Scientist: A glutamate sits just one residue from the free end of our target, a tail fiber assembly protein from Yersinia enterocolitica. The binder is an antibody Fv, numbered sequentially along each chain.

Target: PSPSQKAVFISQAKIDKSKLMSDASDKIETLKDRIEAGQDKTAELTLWKSYRIALDDVDVSAAPDIEWPVAPDAVSTEA

Starting antibody: VH: QVQLQQSAAELARPGASVKMSCKASGYFFPMYRIHWVKQRPGQGLEWIGYIMAVLDETEYNQNFKDKTTLTADKSSSTAYMQLNSLTSEDSAVYYCARFRKLVEDNYWGQGTLVTVSA VL: DIVLTQSPASLAVSLGQRATISCRASESLIDKGNNLLNWFQQTPGQPPKLLIYGASNLASGVPARFSGSGSGTDFSLNIHPMEEDDTAMYFCQQLRKHPLTFGGGTKLEIK

Folding the sequences together gives this model.
């Protein structure tokens, strides 16, 4: 892509990453609360923390060729 | 670019063990199941099992649970499969793969040939 | 275990014609309304290549001449028109339950 097109892709990727990070953080905090309330959520929390690490590692300057990590919500597609 | 790079072919004697590797790159290795599949020459594909490193979770096809050991090293993004007590029936190509259901997420290593010969 | 039976075991098709490969499952492959069946192409010395997922969805980069159909226990892979590059082994795979299983394969070649 042109330098102008590249800048647009990078800007959108920054927005996408920020949103996904925020959603992951919210989910992690809710899971911590559920564990404190006695629910069995330890495996799910581990997955969400790992997902947030993977998101943090995303290099937005590689847009549009980014391999976005798959959110743990997509666990129903696990084979 | 998601890639799974498998270790070189193995030539082994009956009764020995071999350990092969599957090095992942281009994605966050620990969060995905790595599946292992056996293919004997001119025959179909058999699912061996999977490992998911982040949860230290394994599952084995019952036919392989006494034959195989699946391990992973998160720091090197590498999954391993060890085959024990080799017989001629273990001569095959062994694939590692990352695949999911209902989506096109589907990546295979190039295969590791194991030849068991007296 | 879910057994997948492919037919025919071998098939020769003239260039430009239709090839149809069948996969029959010993149990329904439907889970939450979705058919958990994939189709793969494999050429000698290469790993399997995904063609169709979810019984009927064409994978990215796969020519539109490949299509999948069927539901429940009976599935088909269609290739039309047949081209030289389509000479290969074809396998179905079920992902409804463990152990994951594959069909026995169909060898497809140009007549």
């Amino acid at each position: 892509p042109s330098p102008s097109q590249k800048a647009v892709f990078i800007s959108q990727a920054k927005i996408d990453k920020s949103k996904l990070m925020s959603d992951a953080s919210d989910k992690i905090e809710t899971l911590k609360d559920r564990i404190e309330a006695g629910q069995d959520k330890t495996a799910e929390l581990t997955l969400w923390k790992s997902y947030r690490i993977a998101l943090d590692d995303v290099d937005v300057s590689a847009a549009p060729d980014i391999e976005w990590p798959v959110a743990p919500d997509a666990v129903s597609t696990e084979a | 670019q998601v890639q799974l790079q498998q270790s070189a072919a193995e030539l082994a004697r009956p009764g020995a063990s071999v350990k092969m590797s599957c090095k992942a790159s281009g994605y966050f290795f620990p969060m995905y199941r790595i599946h292992w599949v056996k293919q004997r020459p001119g025959q179909g594909l058999e699912w061996i099992g999977y490992i998911m490193a982040v949860l230290d979770e394994t599952e084995y096809n019952q036919n392989f649970k006494d034959k195989t050991t699946l391990t992973a090293d998160k720091s090197s993004s590498t999954a391993y499969m060890q085959l024990n007590s080799l017989t001629s029936e273990d001569s095959a190509v062994y694939y590692c793969a990352r695949f999911r259901k209902l989506v096109e997420d589907n990546y295979w290593g190039q295969g590791t040939l194991v030849t068991v010969s007296a | 275990d879910i057994v997948l039976t492919q037919s025919p075991a071998s098939l020769a098709v003239s260039l430009g014609q239709r090839a149809t490969i069948s996969c029959r499952a010993s149990e329904s492959l439907i889970d939450k309304g979705n058919n958990l069946l994939n189709w793969f192409q494999q050429t000698p010395g290469q790993p399997p290549k995904l063609l169709i997922y979810g019984a009927s969805n064409l994978a990215s980069g796969v020519p539109a001449r490949f299509s999948g159909s069927g539901s429940g226990t009976d599935f088909s892979l269609n290739i039309h028109p047949m081209e030289e590059d389509d000479t290969a082994m074809y396998f179905c795979q079920q992902l409804r339950k463990h152990p994951l299983t594959f069909g026995g394969g169909t060898k497809l070649e140009i007549k």

What surrounds that glutamate?

Colleague: Target Glu78 lies in a tail ending at Ala79. The site also includes a loop around Glu67 and a helix face from Ala43 to Asp57. All structures and binding effects here are computed estimates, untested by experiment.

Scientist: What happens with heavy R33P and heavy V103D?

Colleague: The predicted effect is strongly negative. In CDR-H1, heavy Arg33 forms a salt bridge with target Glu78 and a hydrogen bond to the Ala79 backbone, while heavy Val103 only grazes target Thr77. The mutant has no reliable pose, and this pair alone cannot tell us which mutation matters.

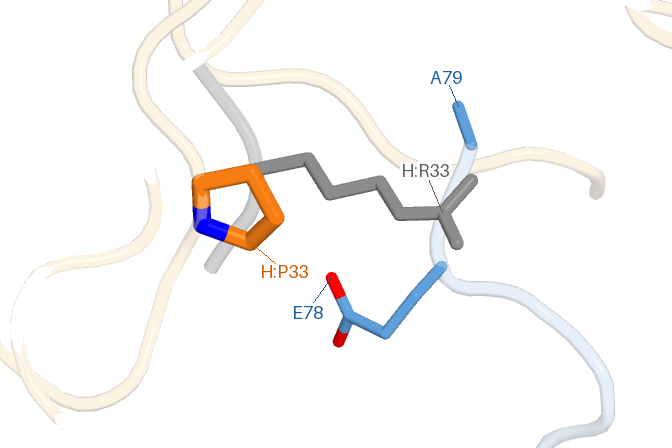
Heavy R33P near target Glu78 and Ala79, with the old side chain gray, the new one orange and target residues blue. Throughout, dashed lines are the polar contacts of just the one model drawn; the text follows the consensus of the predictions, so the two can differ.

Scientist: And heavy R100H with light L100M?

Colleague: A large predicted loss. Heavy Arg100, in CDR-H3, hydrogen-bonds to target Ala74 and Thr77 and pairs with Glu78, whereas light Leu100 hardly reaches Ala79. The mutant's placement is uncertain, but histidine, shorter and mostly neutral, may be unable to sustain that network.

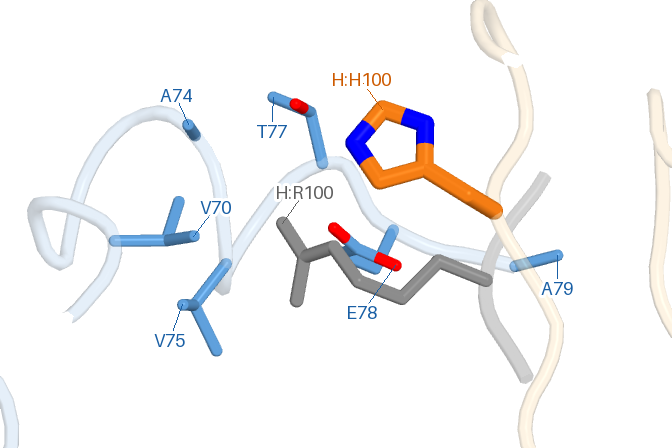
Heavy R100H beside target Ala74, Thr77 and Glu78.

Scientist: What about heavy R33P alone?

Colleague: It is predicted to be severely damaging, again without a dependable pose. Proline removes the charge facing target Glu78, cannot donate a hydrogen bond to Ala79 and constrains the loop. This mutation could account for the earlier loss without heavy V103D.

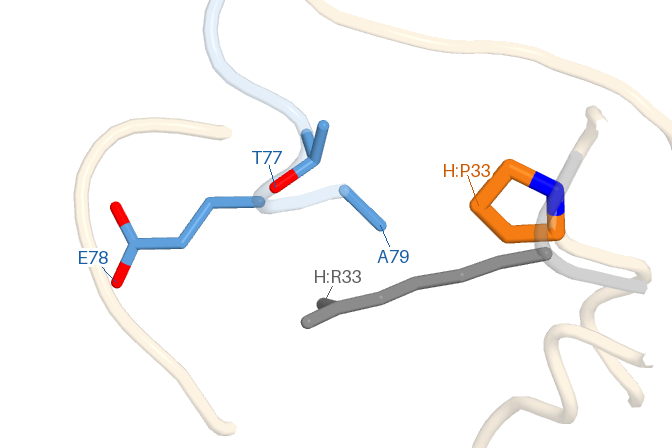
Heavy R33P beside target Thr77, Glu78 and Ala79.

Scientist: How do heavy V54Y and light L95A fare?

Colleague: That mutant is far less likely to bind, by the model. Heavy Val54, in CDR-H2, brushes target Thr46, Leu47 and Ser50, and light Leu95 brushes Ala79. Such faint contacts don't explain the loss, and no clear pose emerges.

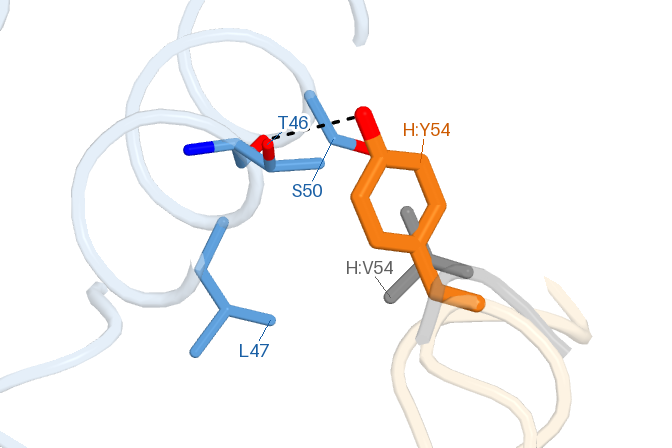
Heavy V54Y near target Thr46, Leu47 and Ser50.

Scientist: Suppose we take heavy L55R and heavy Y107H.

Colleague: They are expected to reduce affinity. Heavy Leu55 rests on target Ala43, Thr46 and Leu47, while heavy Tyr107 skims Glu67. Arginine may suit that largely nonpolar helix patch poorly, though the mutant's pose is unresolved and either mutation could contribute.

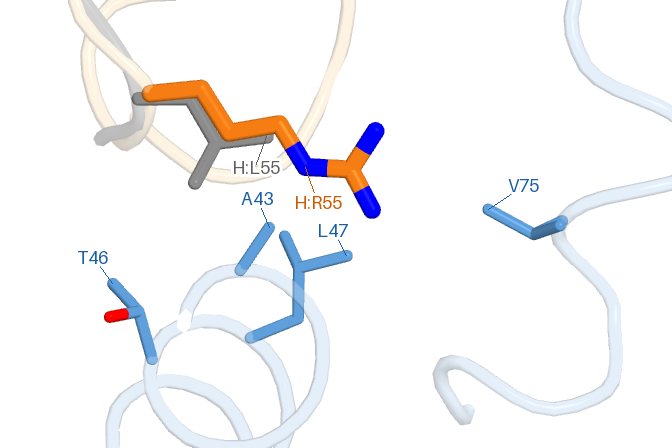
Heavy L55R near target Ala43, Thr46 and Leu47, with the mutant laid onto the baseline pose.

Scientist: What of light L95G with light L100W?

Colleague: The predicted loss is large. Both CDR-L3 leucines make only glancing contact with target Ala79. Removing one side chain and enlarging the other might distort the space around the target's end, but there is no trustworthy pose to check.

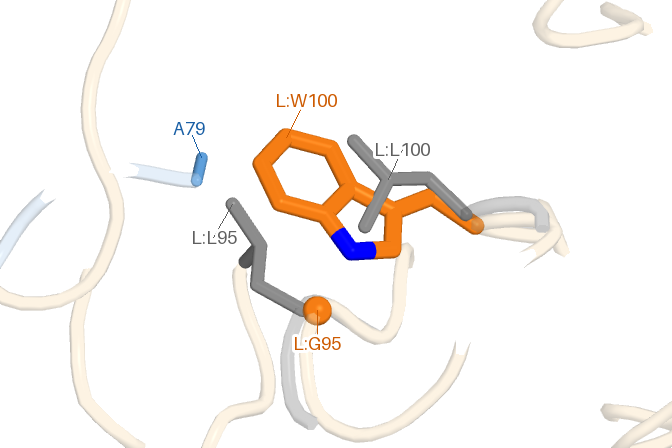
Light L95G and L100W near target Ala79, with the mutant laid onto the baseline pose.

Scientist: And heavy Y32I?

Colleague: The predicted effect is negative. Heavy Tyr32 lies against target Val70 and hydrogen-bonds to its backbone. Isoleucine has neither the ring nor the hydroxyl, which may be why the mutant finds no convincing pose.

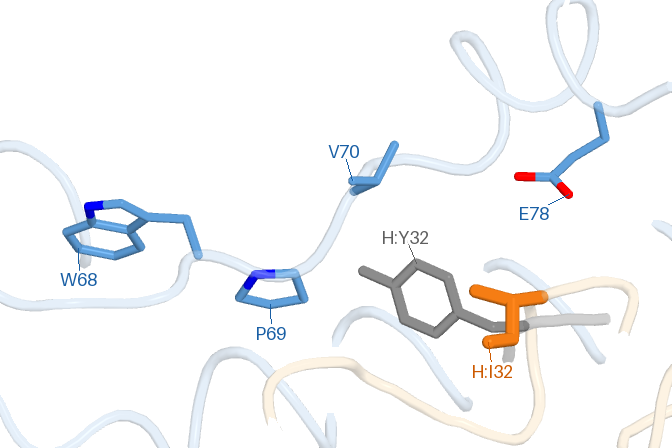
Heavy Y32I beside target Trp68, Pro69 and Val70.

Scientist: How about heavy P30L together with heavy M31F?

Colleague: The pair is predicted to be damaging. Heavy Met31 leans on target Ser50 and Tyr51. Heavy Pro30 has no consistent target contact, though it may shape CDR-H1. The mutant cannot be placed reliably, so the cause stays open.

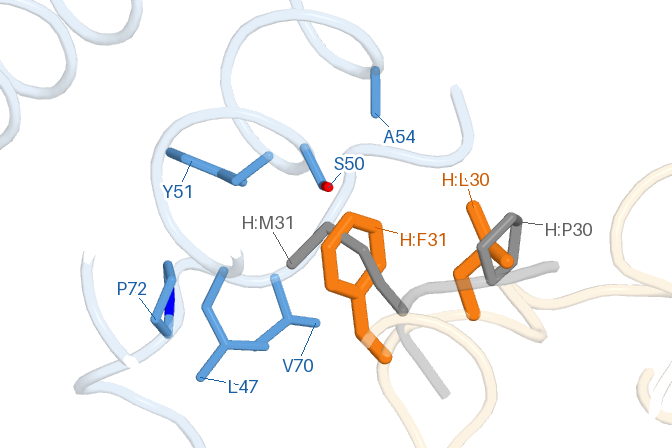
Heavy M31F and P30L near target Leu47, Ser50 and Tyr51.

Scientist: What do heavy M52W and heavy V103D do?

Colleague: They are expected to enhance affinity. Heavy Met52 scarcely reaches target Leu47 and Glu78, but tryptophan packs against both, its broad ring apparently spanning helix and tail. Heavy Asp103 hydrogen-bonds to target Ser76, where valine only grazed Thr77. Heavy Arg100 also trades its Thr77 hydrogen bond for one to the Ser76 backbone. Either mutation could be responsible, and both enter the baseline.

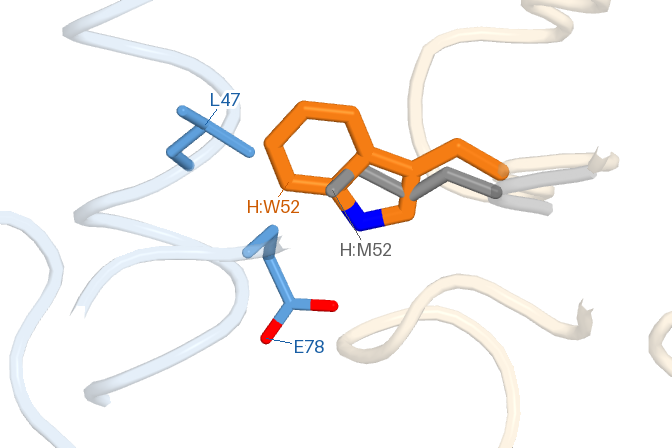
Heavy M52W beside target Leu47 and Glu78.

Scientist: On that baseline, what about heavy E57D and heavy D105N?

Colleague: A predicted gain, so both are kept. Heavy Asp105 puts a negative charge near target Glu67, while neutral asparagine packs against it, plausibly relieving repulsion. Heavy position 57 has no stable target contact either way, though its contribution isn't isolated. Along the tail, heavy Lys101 gains a backbone hydrogen bond to target Ser76, while heavy Leu102 and Asp103 lose their bonds to it.

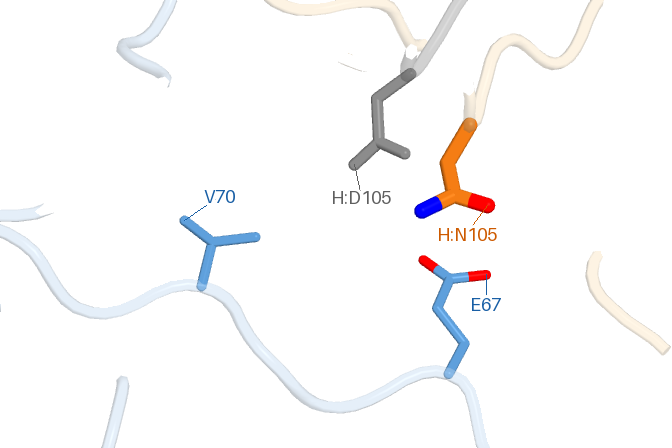
Heavy D105N near target Glu67 and Val70.

Scientist: And heavy R33G with light L100F?

Colleague: The predicted effect is sharply negative. Glycine gives up heavy Arg33's hold on target Glu78 and Ala79, and heavy His35 loses its hydrogen bond to Ala79. Light Phe100 packs against Ala79 more than leucine does, but extra nonpolar contact seemingly cannot replace those polar bonds.

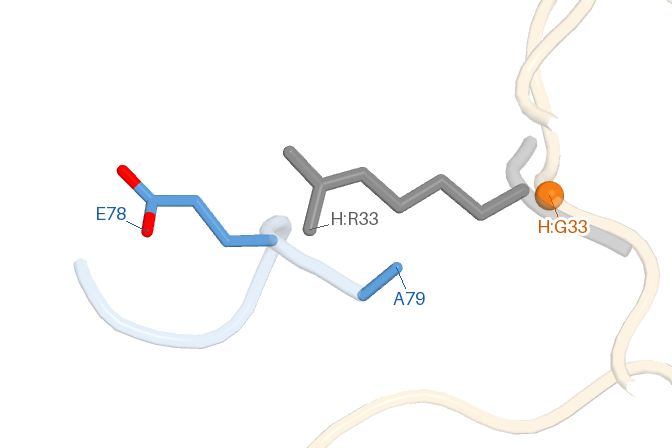
Heavy R33G beside target Glu78 and Ala79.

Scientist: What happens with heavy R33P and heavy R100K?

Colleague: That mutant is much less likely to bind, by the model, and has no settled pose. Both arginines engage target Glu78, and heavy Arg100 also contacts Val70, Ser76 and Thr77. Lysine keeps the charge but lacks arginine's broad hydrogen-bonding group. Since R33P alone carries a large predicted loss, lysine's own effect is unclear.

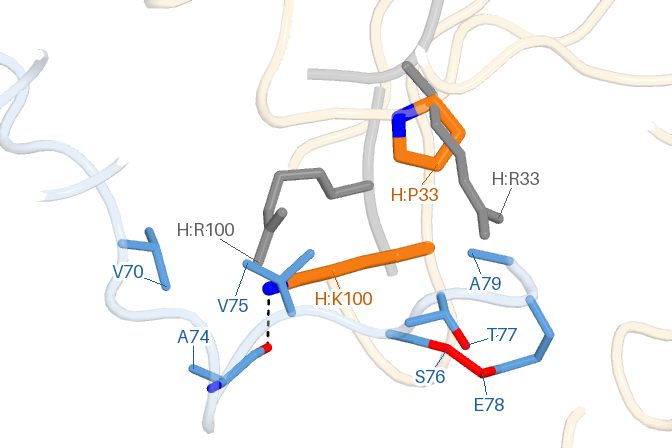
Heavy R100K and R33P near target Ser76, Thr77, Glu78 and Ala79.

Scientist: How do heavy L102I and heavy D103E compare with the baseline?

Colleague: They are predicted to be very damaging. Isoleucine loses leucine's light touch on target Val75 and Ser76, and glutamate grazes only Val70, where aspartate also reaches Ser76. Elsewhere, heavy Phe99 leaves target Ala79, and heavy Met31 shifts from Pro69 and Val70 toward Ser50. The direct changes seem too small for the loss, so an altered CDR-H3 shape may be involved.

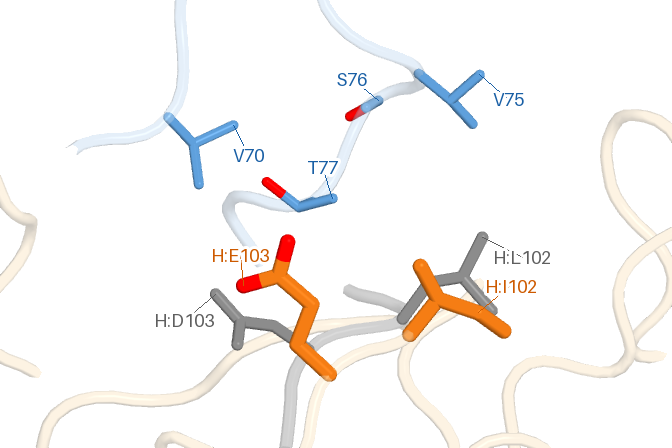
Heavy D103E and L102I near target Val70, Val75 and Ser76.

Scientist: What about heavy M31F by itself?

Colleague: It is predicted to be advantageous and joins the baseline. Heavy Met31 contacts target Tyr51, Pro69 and Val70. Phenylalanine gives up Val70 but adds Leu47, Ser50 and Ala54, and heavy Val54 settles against Ser50. The flat ring appears to cover this helix face more fully. The earlier loss with P30L may therefore reflect that partner mutation or the different baseline.

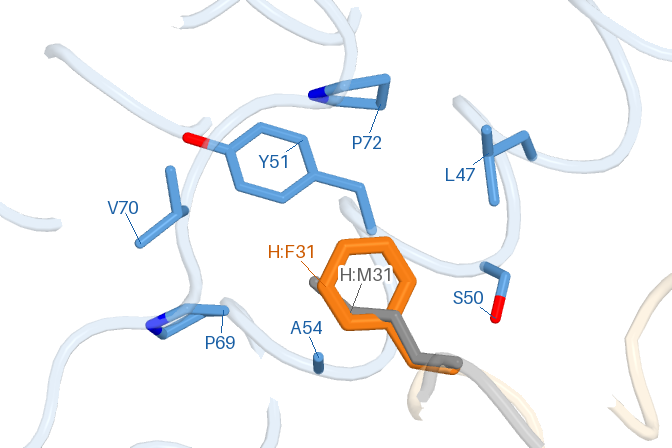
Heavy M31F beside target Leu47, Ser50, Tyr51, Ala54 and Pro69.

Scientist: And heavy K101G with light L100R?

Colleague: They are expected to reduce affinity. Heavy Lys101 hydrogen-bonds through its backbone to target Ser76 and Thr77 and packs against Ala79, while glycine retains only a faint Ala79 contact. Light Arg100 gains a salt bridge with target Glu78, and heavy His35 switches its hydrogen bond from Ala79 to Glu78. Heavy Arg33 loses its hydrogen bonds to both. The new bridge apparently fails to make up for the lost backbone bonds.

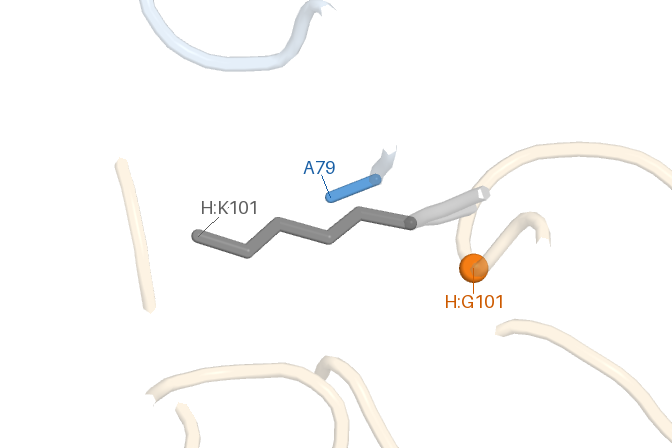
Heavy K101G near target Ala79, with the baseline antibody laid onto the mutant's pose.

Scientist: Which design comes out best overall?

Colleague: The one carrying heavy M31F, M52W, E57D, V103D and D105N, with the light chain unchanged. Its predicted gain over the start is large, and its interface is modelled with confidence.

Final antibody: VH: QVQLQQSAAELARPGASVKMSCKASGYFFPFYRIHWVKQRPGQGLEWIGYIWAVLDDTEYNQNFKDKTTLTADKSSSTAYMQLNSLTSEDSAVYYCARFRKLDENNYWGQGTLVTVSA VL: DIVLTQSPASLAVSLGQRATISCRASESLIDKGNNLLNWFQQTPGQPPKLLIYGASNLASGVPARFSGSGSGTDFSLNIHPMEEDDTAMYFCQQLRKHPLTFGGGTKLEIK

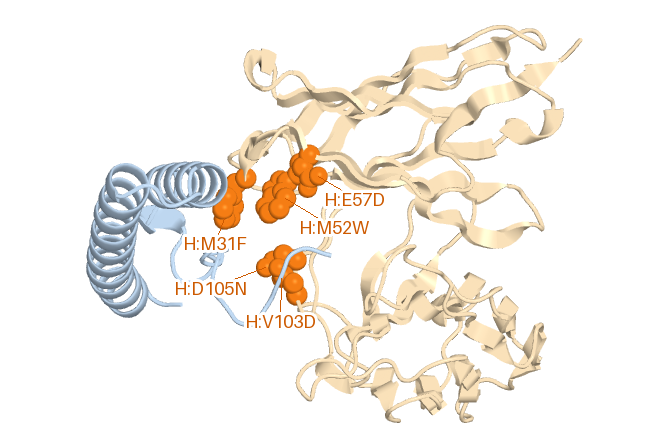
The whole final complex, with the target pale blue, the antibody pale orange and side chains that differ from the start as orange spheres.

Scientist: So what does this target want from a binder?

Colleague: The predictions favor a polar grip on its tail, from Ser76 to Ala79. That means arginines at heavy 33 and 100 around target Glu78, heavy His35 and Phe99 at Ala79, and backbone hydrogen bonds from heavy Lys101. Against the target helix, they favor aromatics at heavy 28, 31 and 52, with aliphatic residues at 54 and 55. Near target Glu67, they favor heavy Arg98 for a salt bridge, Tyr107 for a hydrogen bond and a neutral residue at 105.

They argue against proline at heavy 33 and isoleucine in place of heavy Tyr32. Paired mutations also suggest caution about glycine at heavy 33 or 101, replacing the light leucines near target Ala79, and even conservative swaps at heavy 102 and 103.